The starting design was an 87-residue minibinder, built from helices and a β-sheet, set against an O-methyltransferase domain-containing protein from Rotaria sordida.

Target sequence: MSSFKRRTINELCDHVDFSSYSTLLDIGDSLGDLSQTIVKRYPHINALSLDLPEVTCYALSLTIDHSNVQYVAGDFFDEKWPNEIIEKISMIDLVPLKYIIHDWPYNRRKFLIEKVYKLLISV

Starting binder sequence: QSNLEKLIDFLPEFEPFAFFAFNKENKTLIAIIYDKEEKEFEVYLGKANVVKTFKYEKKEEVKEFIKKLKKELKNKKNGKDLFPFAV

The two are predicted to dock like this:
Amino acid sequence: MSSFKRRTINELCDHVDFSSYSTLLDIGDSLGDLSQTIVKRYPHINALSLDLPEVTCYALSLTIDHSNVQYVAGDFFDEKWPNEIIEKISMIDLVPLKYIIHDWPYNRRKFLIEKVYKLLISV
Amino acid sequence: QSNLEKLIDFLPEFEPFAFFAFNKENKTLIAIIYDKEEKEFEVYLGKANVVKTFKYEKKEEVKEFIKKLKKELKNKKNGKDLFPFAV
Repeated sequence: MSSFKRRTINELCDHVDFSSYSTLLDIGDSLGDLSQTIVKRYPHINALSLDLPEVTCYALSLTIDHSNVQYVAGDFFDEKWPNEIIEKISMIDLVPLKYIIHDWPYNRRKFLIEKVYKLLISV
Repeated sequence: QSNLEKLIDFLPEFEPFAFFAFNKENKTLIAIIYDKEEKEFEVYLGKANVVKTFKYEKKEEVKEFIKKLKKELKNKKNGKDLFPFAV
């Protein structure tokens, strides 16, 4: 491992066009940096930023005014989704998964992907 | 070039990171994750079974695989997709 350079969320958004999406479910993004960056660049996009209750509480204490980002508390390794997610499911068309904060092993990544898939196909 | 194909060039440069794209019209989900410790792309389709893994050096093959998957999924009819059992 020789590279210490990492691309930032801004560089990702410089190269990937999110303009065709409308509703983002952002899982495990802690303070919601990805969500905040995307909705700032694409004001028509709304985001649901899902993380554990203690993380979400902290993120809300630092809330950035006028964002289209809704912070939702929940355990994304639980079988159930928070009601806020279920209510918006028919609108969700992008689900980024950032696992830098949690350092998830392979089995946990598969579980979450299956959970996201089941949510989206239920509509 | 789709957003997933563009991400293949950038995923290895980020910390561990994944994007999932869901197409409401044909009810398909494709996800790509880069595992930096194994230096592998993991491609997920449908029910989140790993469809195929690719070493980093094969990233152009990942792009071709995504193109094939999307083409095959466009040919399927709504409501009866049996993800990703044949790929």

The binder's first strand paired with the target strand bearing Val95 and Leu97. Its first helix and the following loop lay against the target's Arg7 to Asp17 stretch, while its other strands covered the target helix running from Tyr106 to Leu120. All structures and changes in binding described here were computational predictions, unconfirmed by experiment. Each mutant was made from, and compared with, the best design so far, called the working design.

The first mutant was p.Phe19Trp + p.Phe20Leu, both in the binder's first strand. Phe19 had touched target Phe18 and Pro96, and Phe20 target Val95, Leu97 and Ile113. The calculation had no real preference, so the starting design stayed. Trp19 added target Leu94, while Leu20 traded side-chain contact with Val95 for Val116, keeping its backbone hydrogen bond.

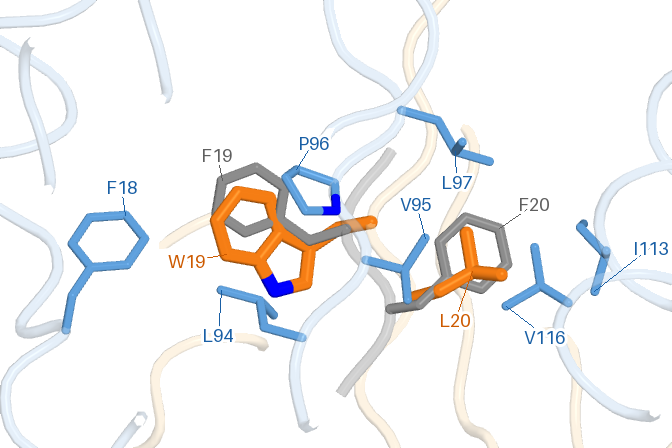
Mutations p.Phe19Trp + p.Phe20Leu near target Phe18, Pro96 and Ile113, with old side chains gray, new ones orange and target residues blue. In every panel, a dashed line is a polar contact in that particular model; the description keeps to bonds found in a majority of the models.

Next came p.Phe20Leu + p.Ala21Phe + p.Asn49Gly. Beside the binder's Phe20, Ala21 had only grazed target Tyr21, and the loop residue Asn49 had no lasting partner. This mutant was strongly favored by the calculation and became the working design. Leu20 kept the phenylalanine's partners and added target Val116, Phe21 lay against target Tyr21 and Leu94, and Gly49 brushed Lys110. Fuller hydrophobic packing may have helped, but no single mutation could be credited.

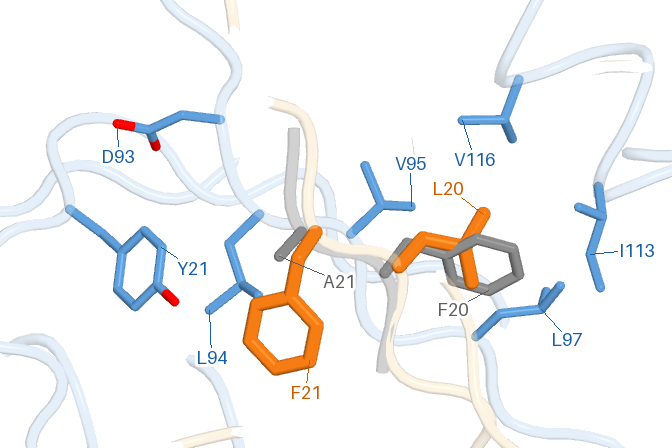
Mutations p.Phe20Leu + p.Ala21Phe near target Tyr21, Leu94 and Val116.

In p.Gln1Met + p.Phe10Lys + p.Leu20Phe, the first position had no steady contact, helical Phe10 had rested on target Arg7, Glu11, Leu12 and His15, and Leu20 had reached Val116. The calculation strongly disfavored the combination. Met1 remained free, Lys10 retained only target His15, and Phe20 lost both Val116 and the backbone bond to Val95. Two hydrophobic anchors had probably been compromised together.

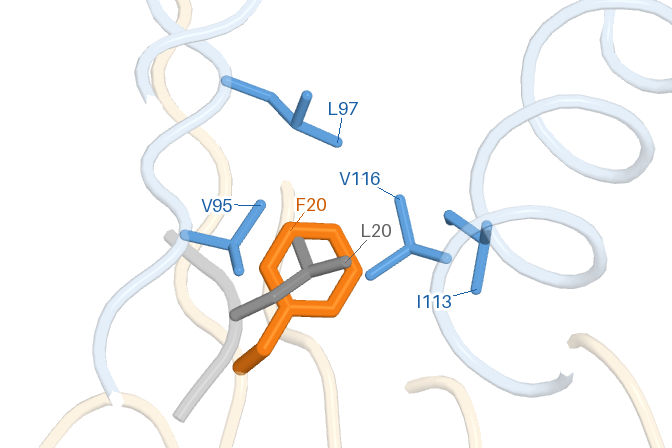
Mutation p.Leu20Phe among target Val95, Leu97, Ile113 and Val116.

The mutant p.Phe19Val + p.Glu37Leu + p.Lys47Asp replaced residues touching, respectively, target Leu34 and Pro96, Ile101 (faintly), and Tyr117. It was disfavored. Asp47 still met Tyr117, but neither Val19 nor Leu37 held a steady contact. Valine may have been too short to replace the ring.

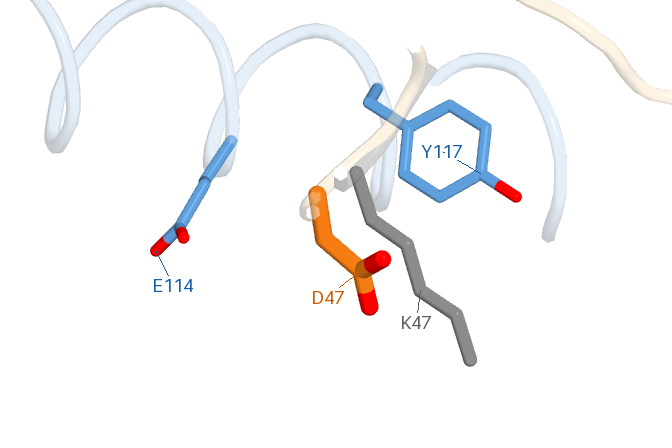
Mutation p.Lys47Asp beside target Glu114 and Tyr117.

The mutation p.Glu15Val altered a binder loop residue that lay against target Arg6 and formed a salt bridge with Lys98, despite the like charge of nearby Asp29. The prediction went heavily against it. Val15 found no partner, the pose shifted, and binder Glu13 lost its bonds to target Arg7. The carboxylate had apparently helped hold the loop among these basic residues.

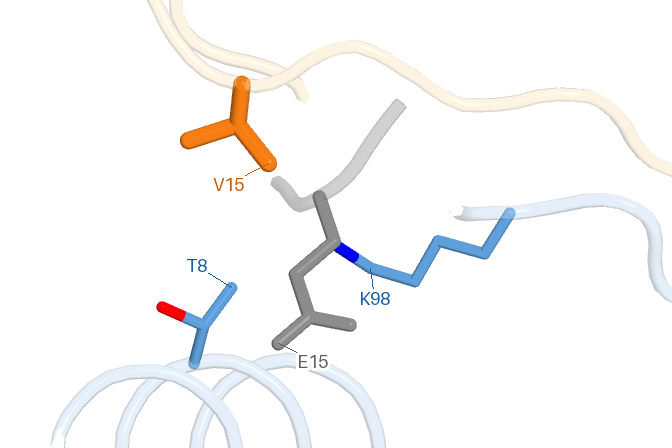
Mutation p.Glu15Val near target Thr8 and Lys98, with the old binder laid onto the new pose.

In the third strand, p.Tyr44Phe + p.Lys47Val changed a tyrosine lying on target Tyr106, Lys110 and Ile113 and a lysine lying on Tyr117. Favored by the calculation, this pair entered the working design. Phe44 kept the same partners without a hydroxyl, and the pose shifted, with the backbones of binder Val47 and Lys27 now hydrogen-bonding to target Tyr117. Better seating against the helix was a plausible explanation, though the two mutations were not separated.

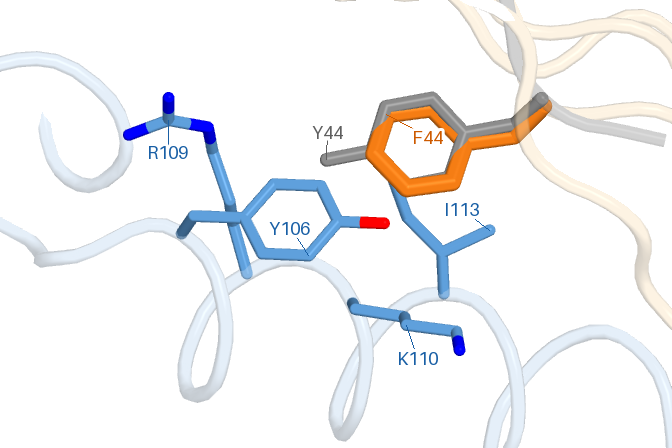
Mutation p.Tyr44Phe against target Tyr106, Lys110 and Ile113.

The mutation p.Val51Ala shortened a fourth-strand residue in contact with target Glu114 and Tyr117. The calculation was indifferent, and valine stayed. Ala51 scarcely reached either partner, suggesting that this packing contributed little.

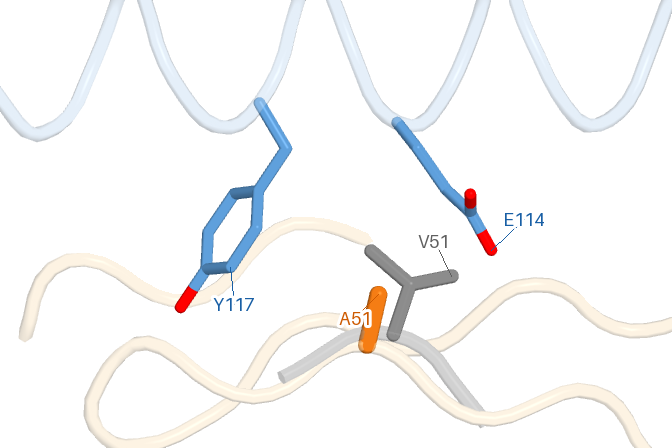
Mutation p.Val51Ala near target Glu114 and Tyr117.

With p.Leu20Phe + p.Leu29Lys, two binder leucines were replaced, one nestled among target Val95, Leu97, Ile113 and Val116, the other on Tyr117. The result was strongly disfavored. Phe20 lost Leu97, Lys29 touched Tyr117 and Leu120, and binder Phe22 lost its backbone bond to target Asp93. Either the ring's bulk or a charge on this greasy surface could have disturbed the strand pairing.

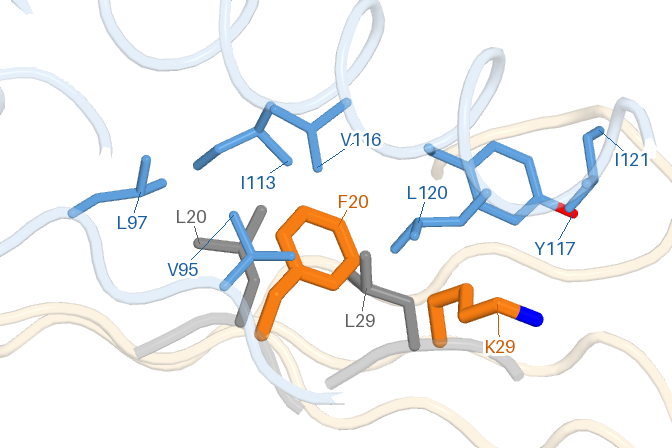
Mutations p.Leu20Phe + p.Leu29Lys near target Val95, Ile113, Tyr117 and Leu120.

The mutant p.Phe19Lys + p.Val51Ile exchanged a ring now surrounded by target Leu12, Phe18, Leu34, Leu94 and Pro96, and the valine on Glu114 and Tyr117. It too was heavily disfavored by the calculation. Ile51 preserved its contacts, whereas Lys19 made only glancing ones. A charged chain in a hydrophobic pocket was the likelier cause.

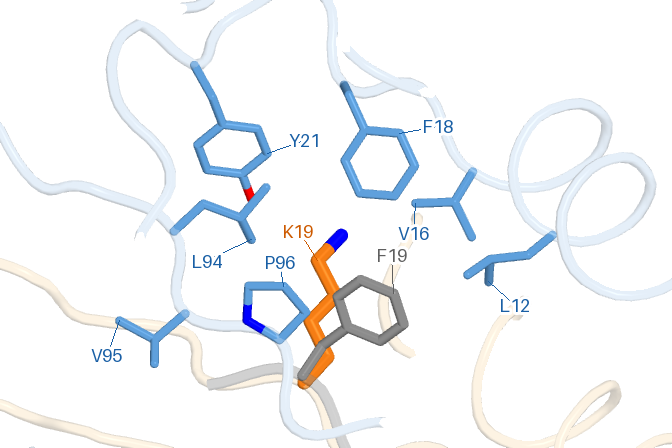
Mutation p.Phe19Lys near target Leu12, Phe18, Leu94 and Pro96.

In p.Ala18Leu + p.Ala31Pro, binder Ala18 had touched and backbone-bonded to target Leu97, while Ala31 had just brushed Ile113. The calculation disfavored the pair. Both new residues reached Ile113, but binder Leu20 lost it, so they may merely have displaced a useful contact. Proline, lacking an amide hydrogen, may also have strained the second strand.

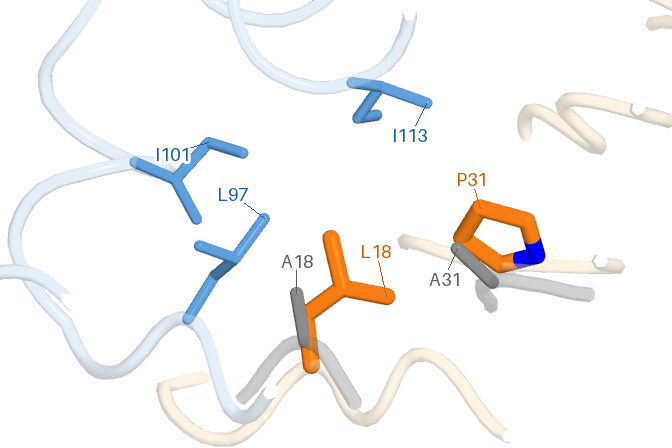
Mutations p.Ala18Leu + p.Ala31Pro near target Leu97 and Ile113.

The mutant p.Asn3Gln + p.Leu20Val + p.Ala31Ile changed a helical residue on target Val16 and Asp17, the leucine reaching Ile113 and Val116, and the alanine near Ile113. It fared far worse in the calculation. Gln3 hydrogen-bonded to the Asp17 backbone and Ile31 met Ile113, but Val20 reached only Val95 and Leu97. The larger residue at 31 seemingly could not compensate for a shorter one at 20.

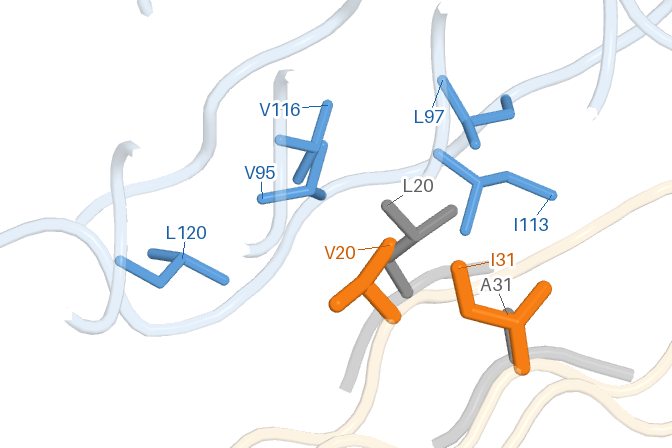
Mutations p.Leu20Val + p.Ala31Ile near target Val95, Leu97, Ile113 and Val116.

With p.Phe21Val + p.Pro84Gln, the binder gave up a ring on target Tyr21 and Leu94 and a proline grazing Tyr21. The mutant was neither favored nor disfavored, and was set aside. Val21 made only light contacts and Gln84 none that lasted, implying that the ring was dispensable in this setting.

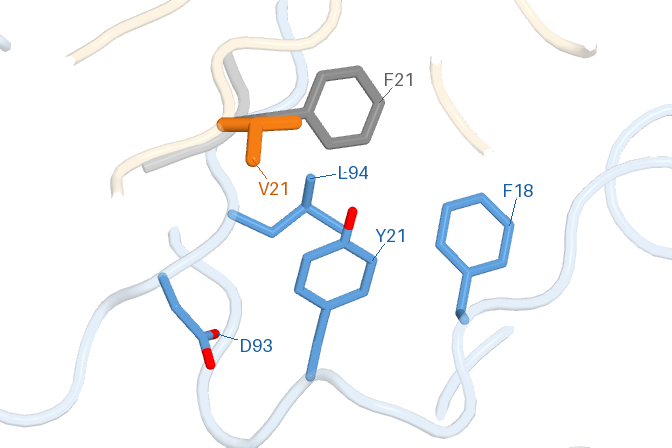
Mutation p.Phe21Val near target Tyr21, Asp93 and Leu94.

The mutation p.Val51Ser put a polar group where valine had met target Glu114 and Tyr117. No appreciable change was predicted, and valine again remained. Ser51 hardly touched either, while binder Phe44 moved onto both, consistent with a tolerant position.

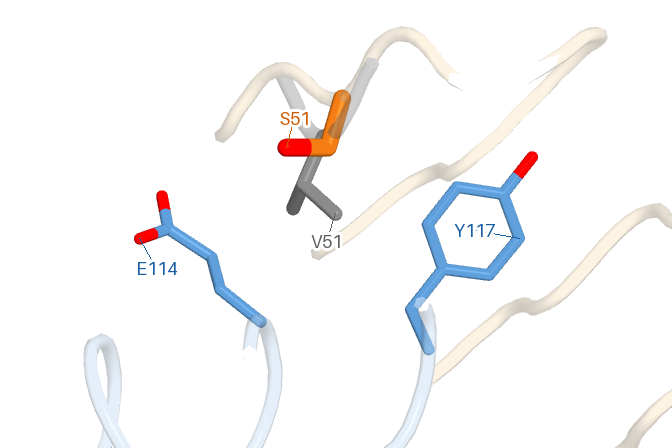
Mutation p.Val51Ser near target Glu114 and Tyr117.

The mutation p.Phe19Tyr added a hydroxyl to the ring enclosed by target Leu12, Phe18, Leu34, Leu94 and Pro96. The calculation disfavored it. Tyr19 retained only Leu12 and Pro96, and binder Phe22 lost its backbone bond to target Asp93. The pocket probably offered the hydroxyl no partner to repay its loss of water.

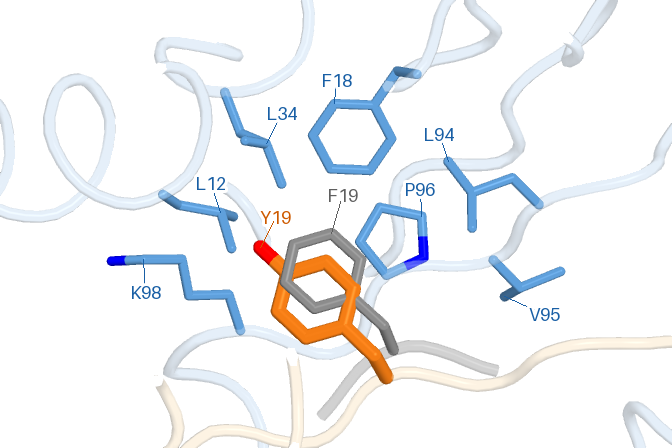
Mutation p.Phe19Tyr among target Leu12, Phe18, Leu34 and Pro96.

In p.Phe17Tyr + p.Lys55Gly, binder Phe17 had touched target Thr8 and Lys98, and Lys55 had lain on Tyr106. This mutant was disfavored as well. Tyr17 gained packing and a hydrogen bond to target Asp29, while Gly55 lost contact. Glycine may have loosened the fourth strand, but the contacts did not settle the cause.

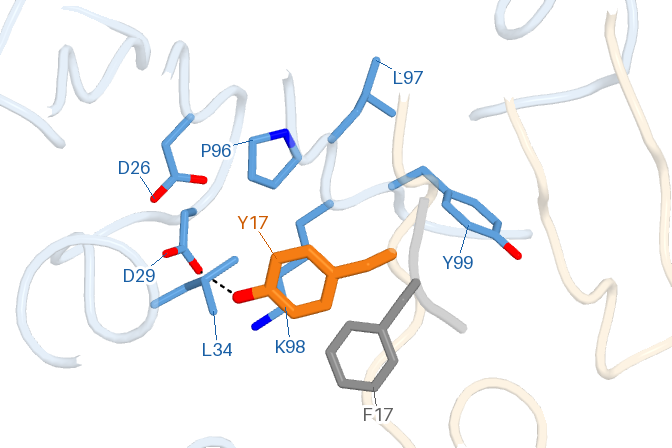
Mutation p.Phe17Tyr near target Asp29, Leu34, Pro96 and Lys98.

The mutation p.Leu20Trp enlarged the residue lodged among target Val95, Leu97, Ile113 and Val116. It was disfavored by the calculation. Trp20 touched only target Tyr21 and lost the backbone bond to Val95, suggesting that the indole did not fit between strand and helix.

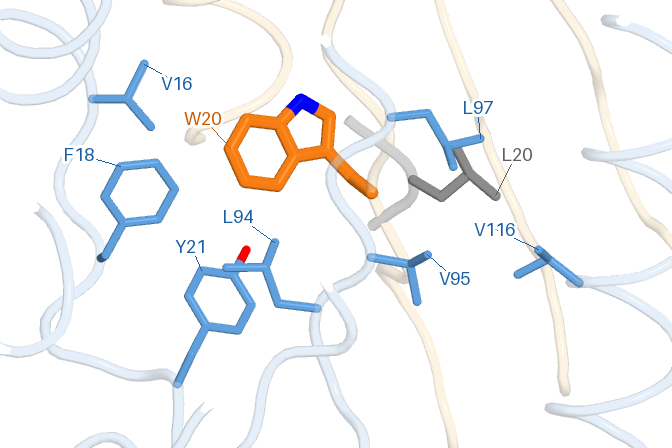
Mutation p.Leu20Trp near target Tyr21, Val95, Leu97 and Val116.

One position earlier, p.Phe19Trp enlarged the ring lying among target Leu12, Phe18, Leu34, Leu94 and Pro96. The calculation favored it, and it joined the working design. Trp19 kept all those partners except Leu94, and binder Glu13 regained its backbone bond to target Arg7. The broad, largely nonpolar indole probably filled the pocket better. Its neutral showing alongside p.Phe20Leu in the starting design suggested that the benefit depended on context.

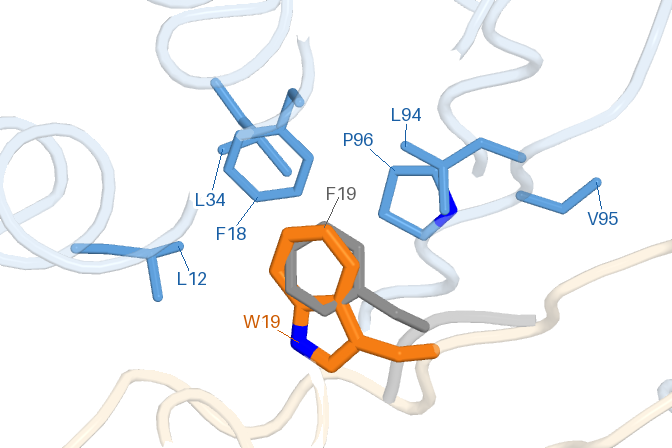
Mutation p.Phe19Trp among target Leu12, Phe18, Leu34 and Pro96.

In p.Leu7Phe + p.Phe14Leu + p.Phe17Asn, binder Leu7 had skimmed target Leu12 and Val16, Phe14 had covered Arg7 to Ile9 and Leu12, and Phe17 had touched Asp29, Leu34 and Pro96 to Lys98. The calculation rated the mutant about level, and it was not adopted. Phe7 packed more fully, Leu14 kept Arg7 and Leu12, and binder Pro16 took over much of the surface Asn17 vacated. This repacking may have offset the losses, which included the salt bridge from binder Glu15.

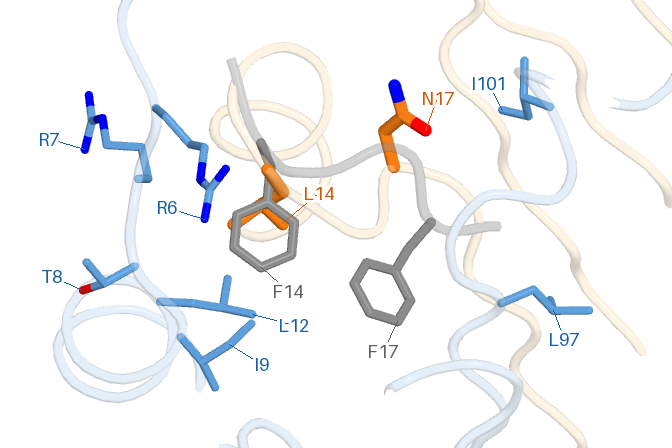
Mutations p.Phe14Leu + p.Phe17Asn near target Arg7, Leu12, Leu97 and Ile101.

The best design overall, strongly favored over the start by the calculation, carried p.Phe19Trp + p.Phe20Leu + p.Ala21Phe + p.Tyr44Phe + p.Lys47Val + p.Asn49Gly.

Final binder sequence: QSNLEKLIDFLPEFEPFAWLFFNKENKTLIAIIYDKEEKEFEVFLGVAGVVKTFKYEKKEEVKEFIKKLKKELKNKKNGKDLFPFAV

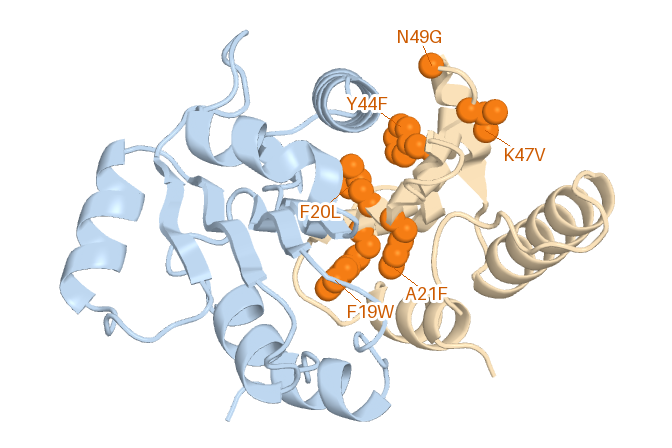
The final complex, with the target pale blue, the binder pale orange and side chains that differ from the start as orange spheres.

The predictions favored a binder that extended the target's sheet, with backbone bonds from positions 18, 20 and 22 to target Leu97, Val95 and Asp93. Position 19 was best served by a large, mostly nonpolar aromatic, with tryptophan ahead of phenylalanine and tyrosine behind it. Position 20, facing target Ile113 and Val116, suited leucine, whereas tryptophan was disfavored, as were later combinations containing phenylalanine or valine.

Around that core, the favored designs kept an acidic residue at 15 near target Lys98, a ring at 10, and Phe44 with Val47 against the target helix, where binder backbone groups gathered around Tyr117. Position 51 tolerated smaller residues, and the rings at 14, 17 and 21 could be replaced in some combinations. The changes to avoid, several of them tested only in combination, were valine at 15 or 19, lysine at the hydrophobic positions 10, 19 and 29, and proline or glycine introduced at strand positions 31 and 55.